# Antibody Fv variants against a putative Se/S carrier protein-like domain

Target, a putative Se/S carrier protein-like domain-containing protein from Eubacteriales: MEACYYLLTFDRSQSALSAERVLRPRVPVQVMPTLRQLSVSCGISLRVEREHYPALAAALRDALLSPEEYRLYYVDHTQIKEMKEG

Starting Fv: VH: EVQLVQSGAEVKKPGESLKISCKGSGYTFTDSLLGWVRQMPGKGLEWMGDILPKVSTTTYSEKFKVQVTISADKSISTAYLQWSSLKASDTAMYYCARPEYGVSGDAIGAIEYWGQGTLVTVSS VL: DIVMTQTPLSLSVTPGQPASISCRSSQSLVSSGGITYLHWYLQKPGQSPQLLIYKVSNRLSGVPDRFSGSGSGTDFTLKISRVEAEDVGVYYCSQDVDKTTTFGQGTKVEIK

Structure prediction before any mutation:
């Protein structure tokens, strides 16, 4: 049972894989299946543990990913909340 | 160099099961999508679906979603396309296909690497 | 699914003459990030398909400069400025703007 984490979702599988390659040098990311509640996104997502959120936030602030190519969520046992960067 | 090598031609009867394979080499197999494309005799290309072997996540074309199963065995760098009950209309050439992903910004995104094809003939 | 329609479905060309192939999509192929995911493939007789042009106009390394792609939104064109014998085969457009891929029905190019 996973506690709480951040999730990046994408419209295209290729975008998810490209994002993983770009983020990996700076941010520990784990490829995982997209949660069923987010079925409009492609089936591949990136999980980032809570302790690594500062590195993720910095990478996103540095525009390593185009903001239009992903959505960011915070996931806990009761809800999935879309996050805004900034 | 990236290579996709497919299993040999198959001659089957309607109702039989079949599993064809595609072995990938020259890249990290689990880090890339591997897909399947059908070409019926004298017809065009149809994308059937793909898999990311790292997590076994599949995406199917709606046309093929209940027709076939796509799977992979990471330990031998091999993807599979499988039918539980073949029909004569499954007679076709089947290609496995892998898109190229570059490092940021320059990713091709299109299908650059194709297997040699596996001809499946289903006749009574 | 996004439907890709090619015209013509067949053309016969005298060597050295130009050829033009049209591809129209049922929906825009422009992603939210402004990238257009339209690609062109050639399948020579007896061979697997090969990528020629990706993202509308980018020639793959090794593809001759007589091939060019253009277009935007839903209307795209592949041009061959001077058709050669080695260009014979079936040309396909494709899209992958979302999580699925679809192909056009193909255009057969023959030499007279």
């Amino acid at each position: 049972m996973e506690a709480c984490y951040y999730l990046l979702t994408f419209d295209r599988s290729q975008s998810a894989l490209s994002a993983e390659r770009v983020l990996r040098p700076r941010v520990p990311v784990q490829v995982m299946p997209t949660l069923r509640q987010l079925s409009v996104s492609c089936g591949i997502s990136l999980r980032v543990e809570r302790e690594h959120y500062p590195a993720l936030a910095a990478a996103l602030r540095d525009a390593l990913l185009s903001p239009e190519e992903y959505r960011l969520y915070y996931v806990d046992h009761t809800q999935i909340k879309e996050m805004k960067e900034g | 160099e990236v290579q996709l090598v497919q299993s040999g031609a198959e001659v089957k009867k309607p109702g039989e099961s079949l599993k064809i394979s595609c072995k990938g080499s020259g890249y990290t197999f689990t880090d890339s999508l591997l897909g399947w494309v059908r070409q019926m005799p004298g017809k065009g290309l149809e994308w059937m679906g793909d898999i990311l072997p790292k997590v076994s996540t599949t995406t199917y074309s709606e046309k093929f979603k209940v027709q076939v199963t796509i799977s992979a065995d990471k330990s031998i760098s091999t993807a599979y396309l499988q039918w539980s009950s073949l029909k004569a209309s499954d007679t076709a050439m089947y290609y496995c296909a892998r898109p190229e992903y570059g490092v940021s910004g320059d990713a091709i995104g299109a299908i650059e690497y194709w297997g040699q094809g596996t001809l499946v003939t289903v006749s009574s | 699914d996004i439907v890709m329609t090619q015209t013509p479905l067949s053309l016969s060309v005298t060597p050295g003459q130009p050829a033009s192939i049209s591809c129209r999509s049922s929906q825009s192929l422009v992603s939210s990030g402004g990238i257009t995911y339209l690609h062109w493939y050639l399948q020579k007789p007896g061979q697997s398909p090969q990528l020629l042009i990706y993202k509308v106009s980018n020639r793959l390394s090794g593809v001759p400069d007589r091939f060019s792609g253009s277009g935007s939104g839903t209307d795209f064109t592949l041009k061959i400025s001077r058709v050669e014998a080695e260009d014979v085969g079936v040309y396909y457009c494709s899209q992958d703007v979302d999580k699925t891929t679809t192909f056009g029905q193909g255009t057969k190019v023959e030499i007279k």

The site centred on a target helix bearing Ser13, Gln14, Leu17 and Arg21, and on Arg12 in the loop just before it. In the starting design, CDR-H1 and CDR-H3 lay against this helix, while CDR-H2 covered a hydrophobic patch formed by Leu17, Val31, Pro33 and Ile44. VL held Arg12 through VL Tyr37 and VL Asp96, and also reached the target's Cys42 and Glu68.

All structures and effects on binding described here were computed, not measured. Antibody residues are marked VH or VL, and unmarked residues belong to the target. Numbering runs sequentially along each chain and follows no antibody scheme. Each mutant was made from, and compared with, the current lead, meaning the best design up to that point.

Mutant 1. VH G109Y was inferior to the starting design by the score. The glycine, in CDR-H3, had only grazed Arg12 and Gln14, and with tyrosine in its place the complex could not be modelled with confidence. There may have been too little room for an aromatic ring, though no reliable structure was available to show a clash.

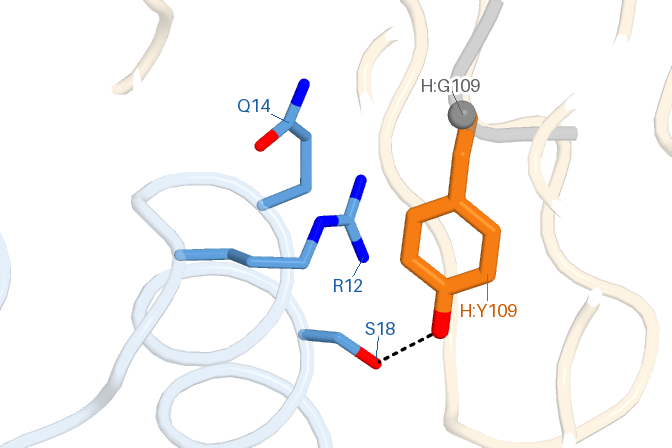
VH G109Y near the target's Arg12, Gln14 and Ser18, with the old side chain in gray, the new one in orange and target residues in blue. Each close-up shows one of several predicted models, with close polar atoms joined by dashes; some don't hold up in repeat predictions, and the text doesn't count them.

Mutant 2. VL S32R was predicted to boost binding greatly. The CDR-L1 serine had made a hydrogen bond to the backbone of Glu68. Arginine kept that bond, rested against Glu68 and added a salt bridge with Asp11. Its reach and positive charge apparently suited this acidic edge of the site well enough to outweigh the nearness of Arg71. This mutant became the current lead.

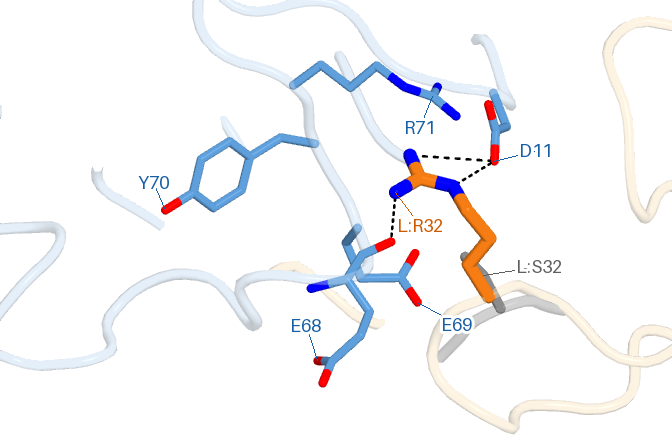
VL S32R with the target's Asp11, Glu68 and Arg71.

Mutant 3. Trimming CDR-H2 with VH V55A was predicted to diminish binding. Valine had sat against Val31 on a target strand, which alanine scarcely reached. A salt bridge appeared between VH Lys54 and Glu20, but it seemingly did not repay the lost hydrophobic contact. The valine was retained.

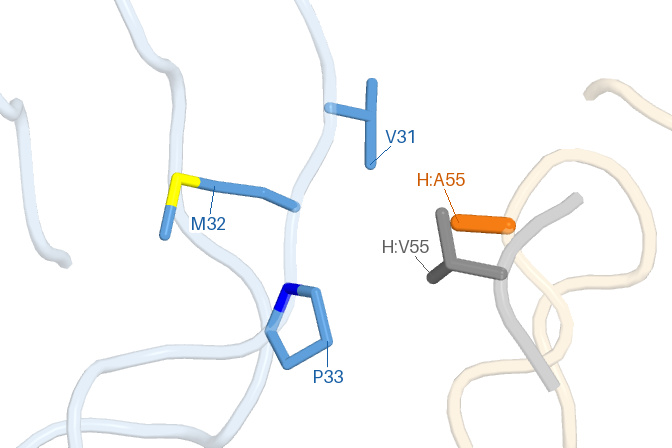
VH V55A beside the target's Val31, Met32 and Pro33.

Mutant 4. VH D31G with VL K99T proved far inferior by the score. In the current lead, the backbone of VH Asp31 in CDR-H1 hydrogen-bonded to Arg21, while VL Lys99 in CDR-L3 bonded to the backbone of Ser39 and leaned on Cys42. The mutant gave no trustworthy model of the complex, so the loss could not be traced to either mutation. Both were dropped.

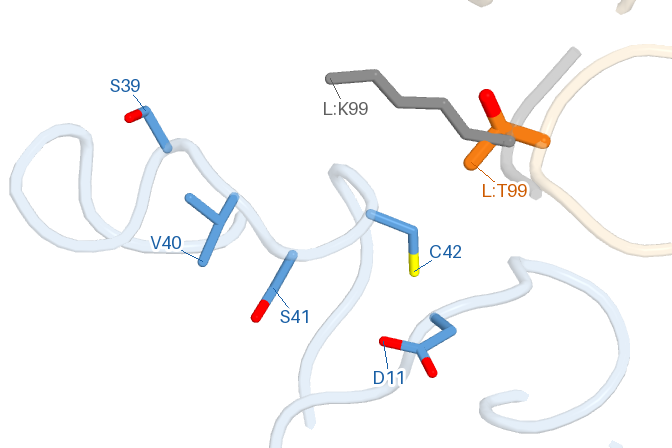
VL K99T with the target's Asp11 and the loop from Ser39 to Cys42.

Mutant 5. VL Y37F with VL K99N left predicted binding essentially unchanged. In CDR-L1, phenylalanine still lay against Arg12 but lacked the hydroxyl that had bonded to it. Asparagine kept the lysine's contact with Cys42 and exchanged the Ser39 bond for bonds to the side chain and backbone of Ser13. A loss and a gain may have cancelled, or both may have been small. The current lead was kept.

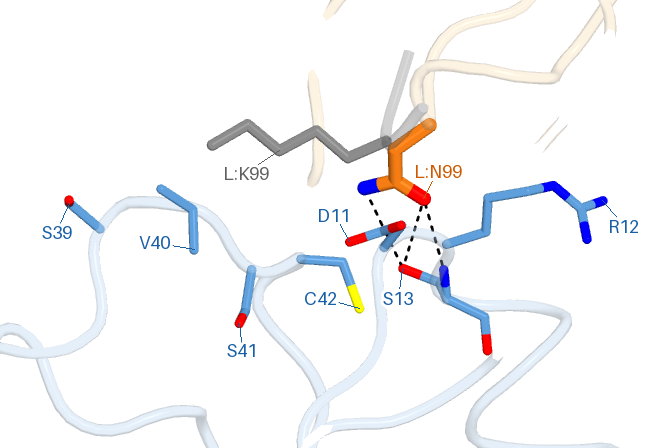
VL K99N among the target's Ser13, Ser39 and Cys42.

Mutant 6. The CDR-H3 combination of VH Y101Q, V103E and G109D was superior by the score. VH Tyr101 had spread over Gln14, Leu17 and Arg21, whereas glutamine made a hydrogen bond to Gln14. Neither residue at VH 103 held a stable contact with the target. VH Asp109 only brushed Arg12 and Gln14, losing the backbone bond to Gln14 that glycine made in the current lead. These contacts did not readily explain the gain, although added negative charge may have complemented Arg12 and Arg21. All three mutations were carried forward.

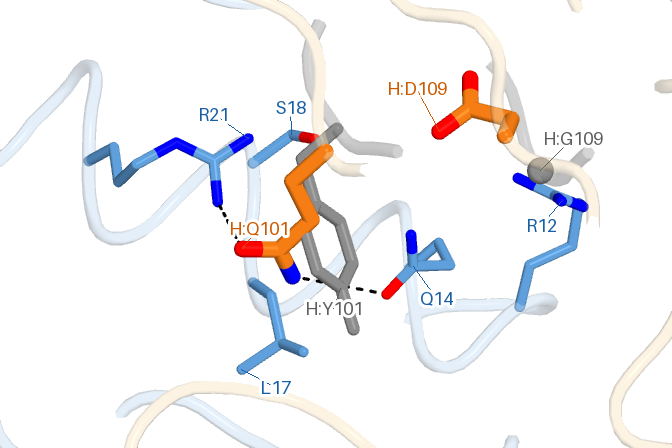
VH Y101Q and G109D facing the target's Arg12, Gln14, Leu17 and Arg21.

Mutant 7. Together, VH L33N, VH E100H and VL V97R were predicted to diminish binding sharply. VH Leu33 in CDR-H1 had nestled against Ser13, Gln14 and Leu17, while VH Glu100 and VL Val97 had only skimmed Gln14 and Arg12, respectively. The mutant could not be placed reliably on the target. Losing a hydrophobic contact and bringing positive charge near Arg12 were both plausible causes, and none of the mutations was kept.

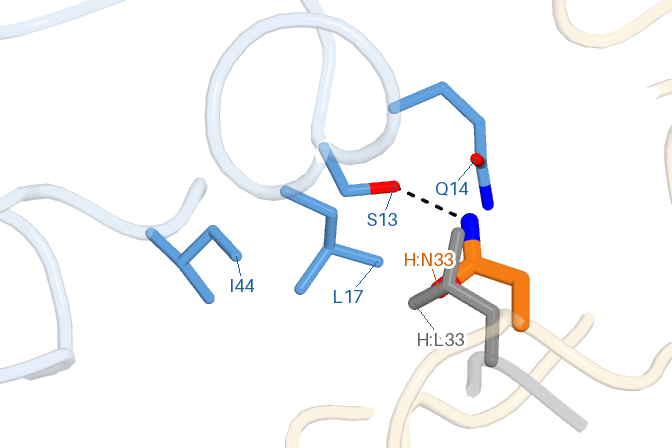
VH L33N with the target's Ser13, Gln14, Leu17 and Ile44.

Mutant 8. VH L33F, VH Q101Y and VL D98G gave a design far inferior by the score. Unlike leucine, phenylalanine touched Ile44 and missed Gln14. The restored VH Tyr101 again covered Gln14, Leu17 and Arg21, and VL 98 stayed at the fringe of Asp11 and Arg12. Elsewhere, VL Tyr37 lost its hydrogen bond to Arg12. A bulkier VH 33 or a more flexible CDR-L3 could have disturbed the fit, but the effects were not separated. The set was discarded.

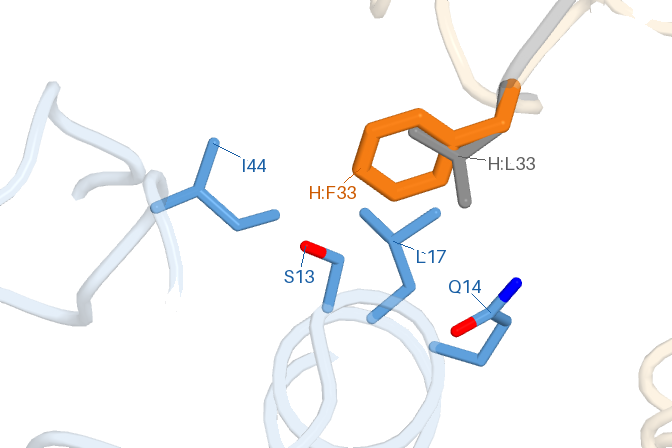
VH L33F beside the target's Ser13, Gln14, Leu17 and Ile44.

Mutant 9. The CDR-H2 charge reversal VH K54D was predicted to diminish binding severely. Lysine had lain against Val31, which the shorter aspartate hardly reached. The Fv shifted on the target, VH Leu33 came away from Gln14, and VL Tyr37 lost its bond to Arg12. Aspartate probably offered too little nonpolar surface and may also have been repelled by Glu20. The lysine stayed.

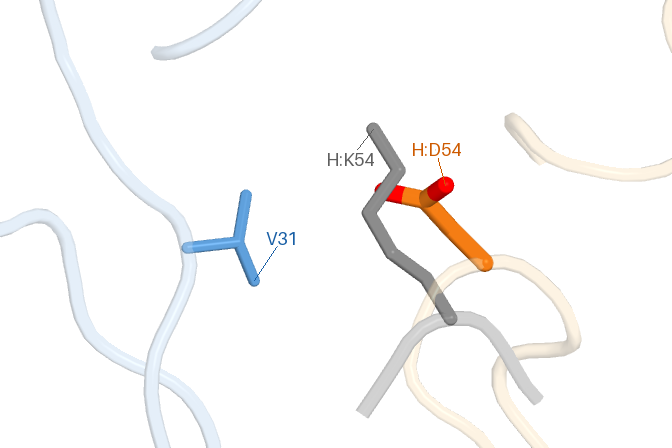
VH K54D next to the target's Val31.

Mutant 10. VH S32Y with VH Q101Y was predicted to boost binding. The CDR-H1 serine had made no lasting contact, whereas VH Tyr32 hydrogen-bonded to Arg21. VH Tyr101 replaced the glutamine's bond to Gln14 with broad contact along Gln14, Leu17, Ser18 and Arg21, and bonded to Arg21 through both backbone and side chain. More of CDR-H3 engaged as well: the VH Gly102 backbone bonded to Ser18, VH Glu103 met Val22, and VH Asp109 formed a salt bridge with Arg12. The two tyrosines may have jointly settled the loop along the helix. This mutant became the current lead.

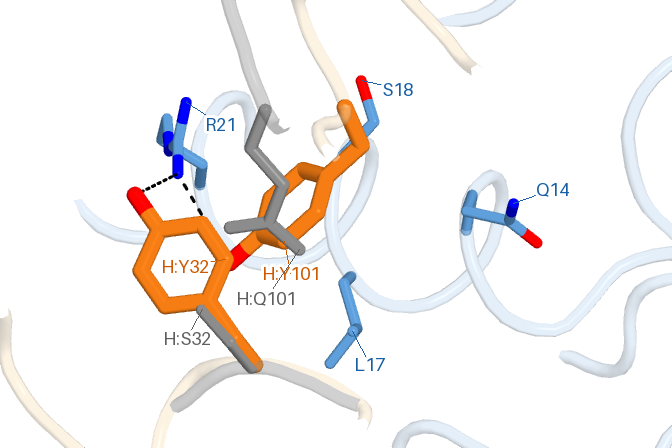
VH S32Y and Q101Y with the target's Gln14, Leu17, Ser18 and Arg21.

Mutant 11. By the score, VH D31F was far inferior. In the current lead the aspartate made only glancing contact with Leu17, yet phenylalanine left no dependable model of the complex. So light a contact did not account for the loss, but negative charge near Arg21 may have mattered. The aspartate was retained.

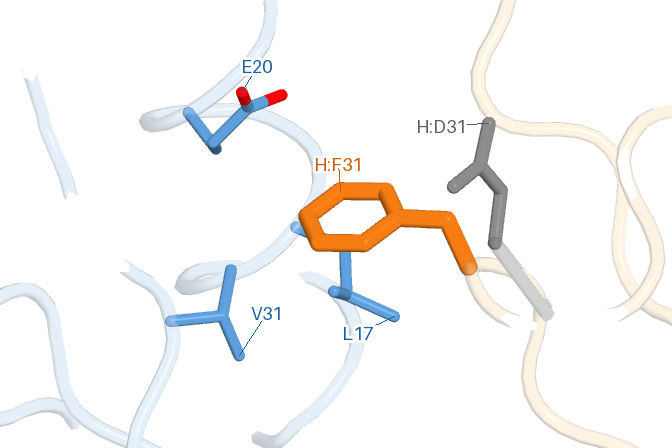
VH D31F near the target's Leu17, Glu20 and Val31.

Mutant 12. Combining VH L33I, VH E103S and VL K99N was predicted to diminish binding. Isoleucine touched the same helix residues as leucine. Serine gave up the glutamate's contact with Arg21 and Val22 for a backbone bond to Ser18. Asparagine stayed on Cys42 but traded the lysine's bonds with Asp11 and Ser39 for bonds with Ser13 and Ser41. VH Pro99 also parted from Gln14. The new hydrogen bonds perhaps failed to offset looser packing on the helix, and the current lead stood.

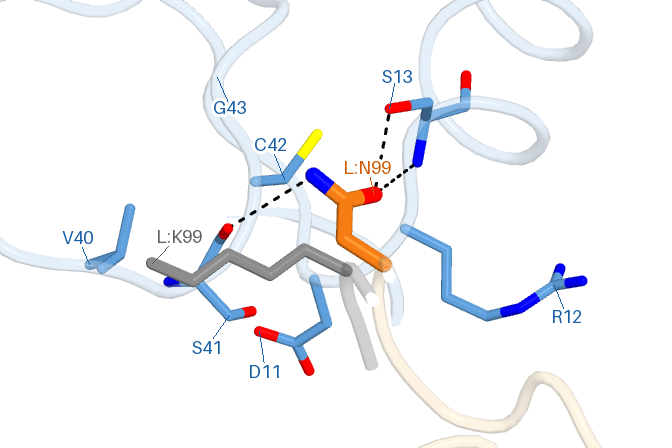
VL K99N with the target's Asp11, Ser13, Ser41 and Cys42.

Mutant 13. VL Y37W came out far inferior by the score. Tryptophan still lay against Arg12 but made no hydrogen bond to it. Phenylalanine had lost the same bond in mutant 5 without a net penalty, albeit alongside another mutation, so the bulk of the indole probably contributed here. The tyrosine was kept.

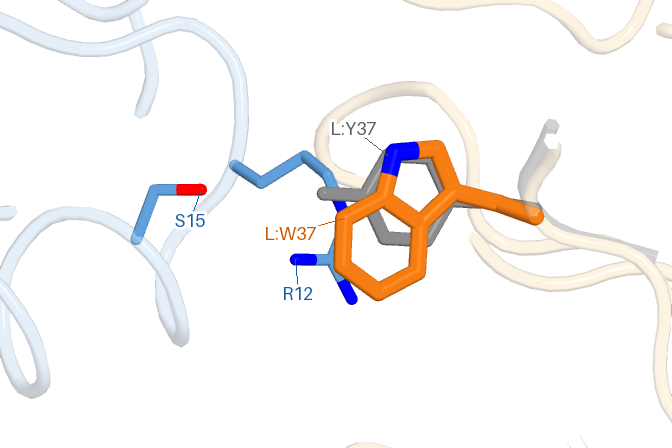
VL Y37W beside the target's Arg12 and Ser15.

Mutant 14. VH D31Y paired with VL D98S was predicted to diminish binding greatly. Both positions remained peripheral, with tyrosine brushing Leu17 and Arg24, and serine brushing Asp11 and Arg12. VL Lys99 gained contact with Ser41, while VH Val55 lost Pro33. These modest changes explained little, although removing two acidic groups near an arginine-rich surface could have been costly. Neither mutation was adopted.

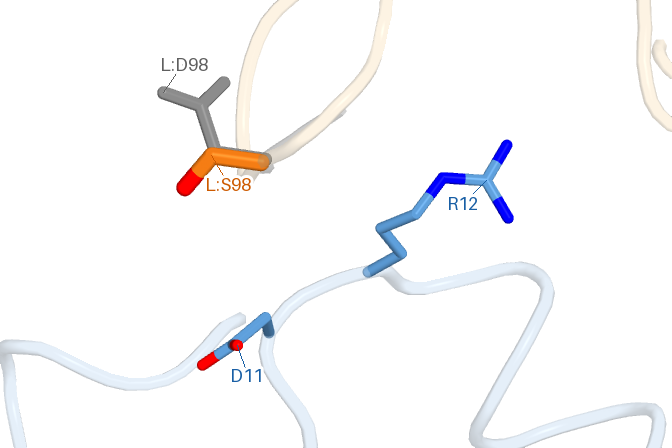
VL D98S with the target's Asp11 and Arg12.

Mutant 15. VL V97F was inferior to the current lead by the score. Like valine, phenylalanine made only marginal contact with Arg12. Meanwhile, the backbone bond between VL Lys99 and Asp11 disappeared, as did the contact of VH Val55 with Pro33. The larger ring may have nudged CDR-L3 and altered how the Fv sat, and it was not kept.

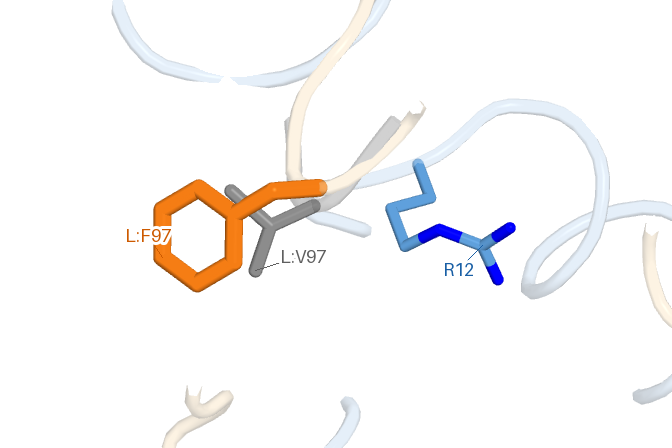
VL V97F near the target's Arg12.

Mutant 16. VH Y32G, VH L52Y and VL Y37T were together predicted to diminish binding steeply. Glycine removed a hydrogen bond to Arg21, and threonine removed one to Arg12 while still touching that residue. In CDR-H2, tyrosine kept the leucine's contacts with Leu17 and Ile44 and added Val31. Along the helix, VH Leu33 lost Gln14, VH Tyr101 lost Ser18 and VH Glu103 lost Val22. A looser hold on both arginines was a plausible cause, though no single mutation could be blamed. All three were dropped.

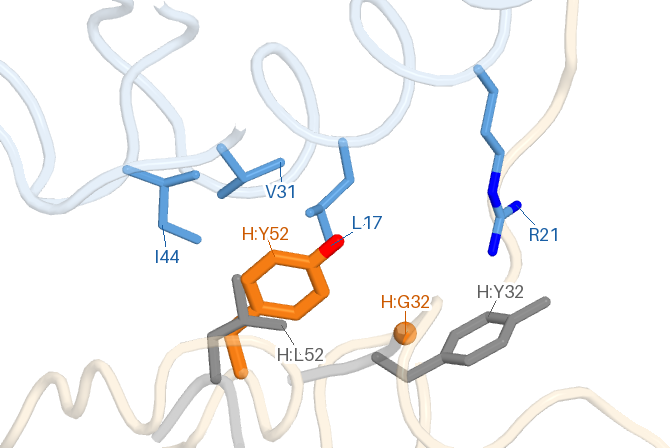
VH L52Y and Y32G with the target's Leu17, Arg21, Val31 and Ile44.

Mutant 17. VH V55I was about level with the current lead by the score. Isoleucine preserved the contacts with Val31 and Pro33 and also reached Met32. Taken with the alanine in mutant 3, this suggested that valine was already large enough for the patch, and it remained in place.

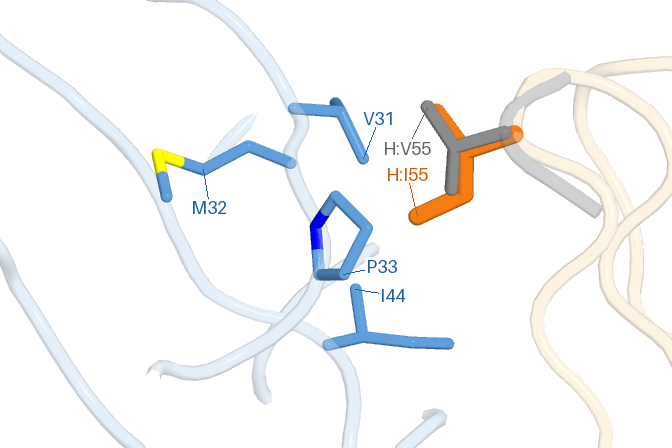
VH V55I against the target's Val31, Met32, Pro33 and Ile44.

The best design overall was mutant 10, which was far superior to the start by the score and had a confidently modelled interface. It carried VL S32R and VH S32Y, V103E and G109D, with VH 101 back at its original tyrosine.

Final Fv: VH: EVQLVQSGAEVKKPGESLKISCKGSGYTFTDYLLGWVRQMPGKGLEWMGDILPKVSTTTYSEKFKVQVTISADKSISTAYLQWSSLKASDTAMYYCARPEYGESGDAIDAIEYWGQGTLVTVSS VL: DIVMTQTPLSLSVTPGQPASISCRSSQSLVSRGGITYLHWYLQKPGQSPQLLIYKVSNRLSGVPDRFSGSGSGTDFTLKISRVEAEDVGVYYCSQDVDKTTTFGQGTKVEIK

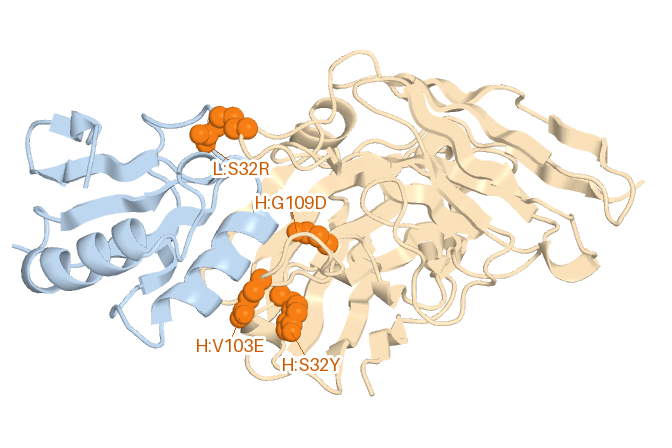
The final complex, with the target in pale blue, the Fv in pale orange and side chains that differ from the start as orange spheres.

The predictions favored a binder that engaged both Arg12 and Arg21 and covered the helix between them. Arg12 was met by the acidic VL Asp96 and VH Asp109 and by the ring and hydroxyl of VL Tyr37. Arg21 was met by tyrosines at VH 32 and VH 101, with VH Glu103 alongside. A long, positive side chain at VL 32, reaching Asp11 and Glu68, gave the only predicted gain traceable to a single mutation.

Around these polar contacts, the predictions favored medium-sized aliphatic residues: leucine at VH 33 and VH 52, and valine or isoleucine at VH 55. Lysine suited VH 54 beside Val31. It also served at VL 99 beside Cys42, although alternatives there were tried only in combination.

The models argued against shrinking VH 55 to alanine, placing aspartate at VH 54 or enlarging VL 37 to tryptophan. They also disfavored aromatic rings at VH 31, VH 109 and VL 97, where light contact with the target had not meant that a larger side chain would help.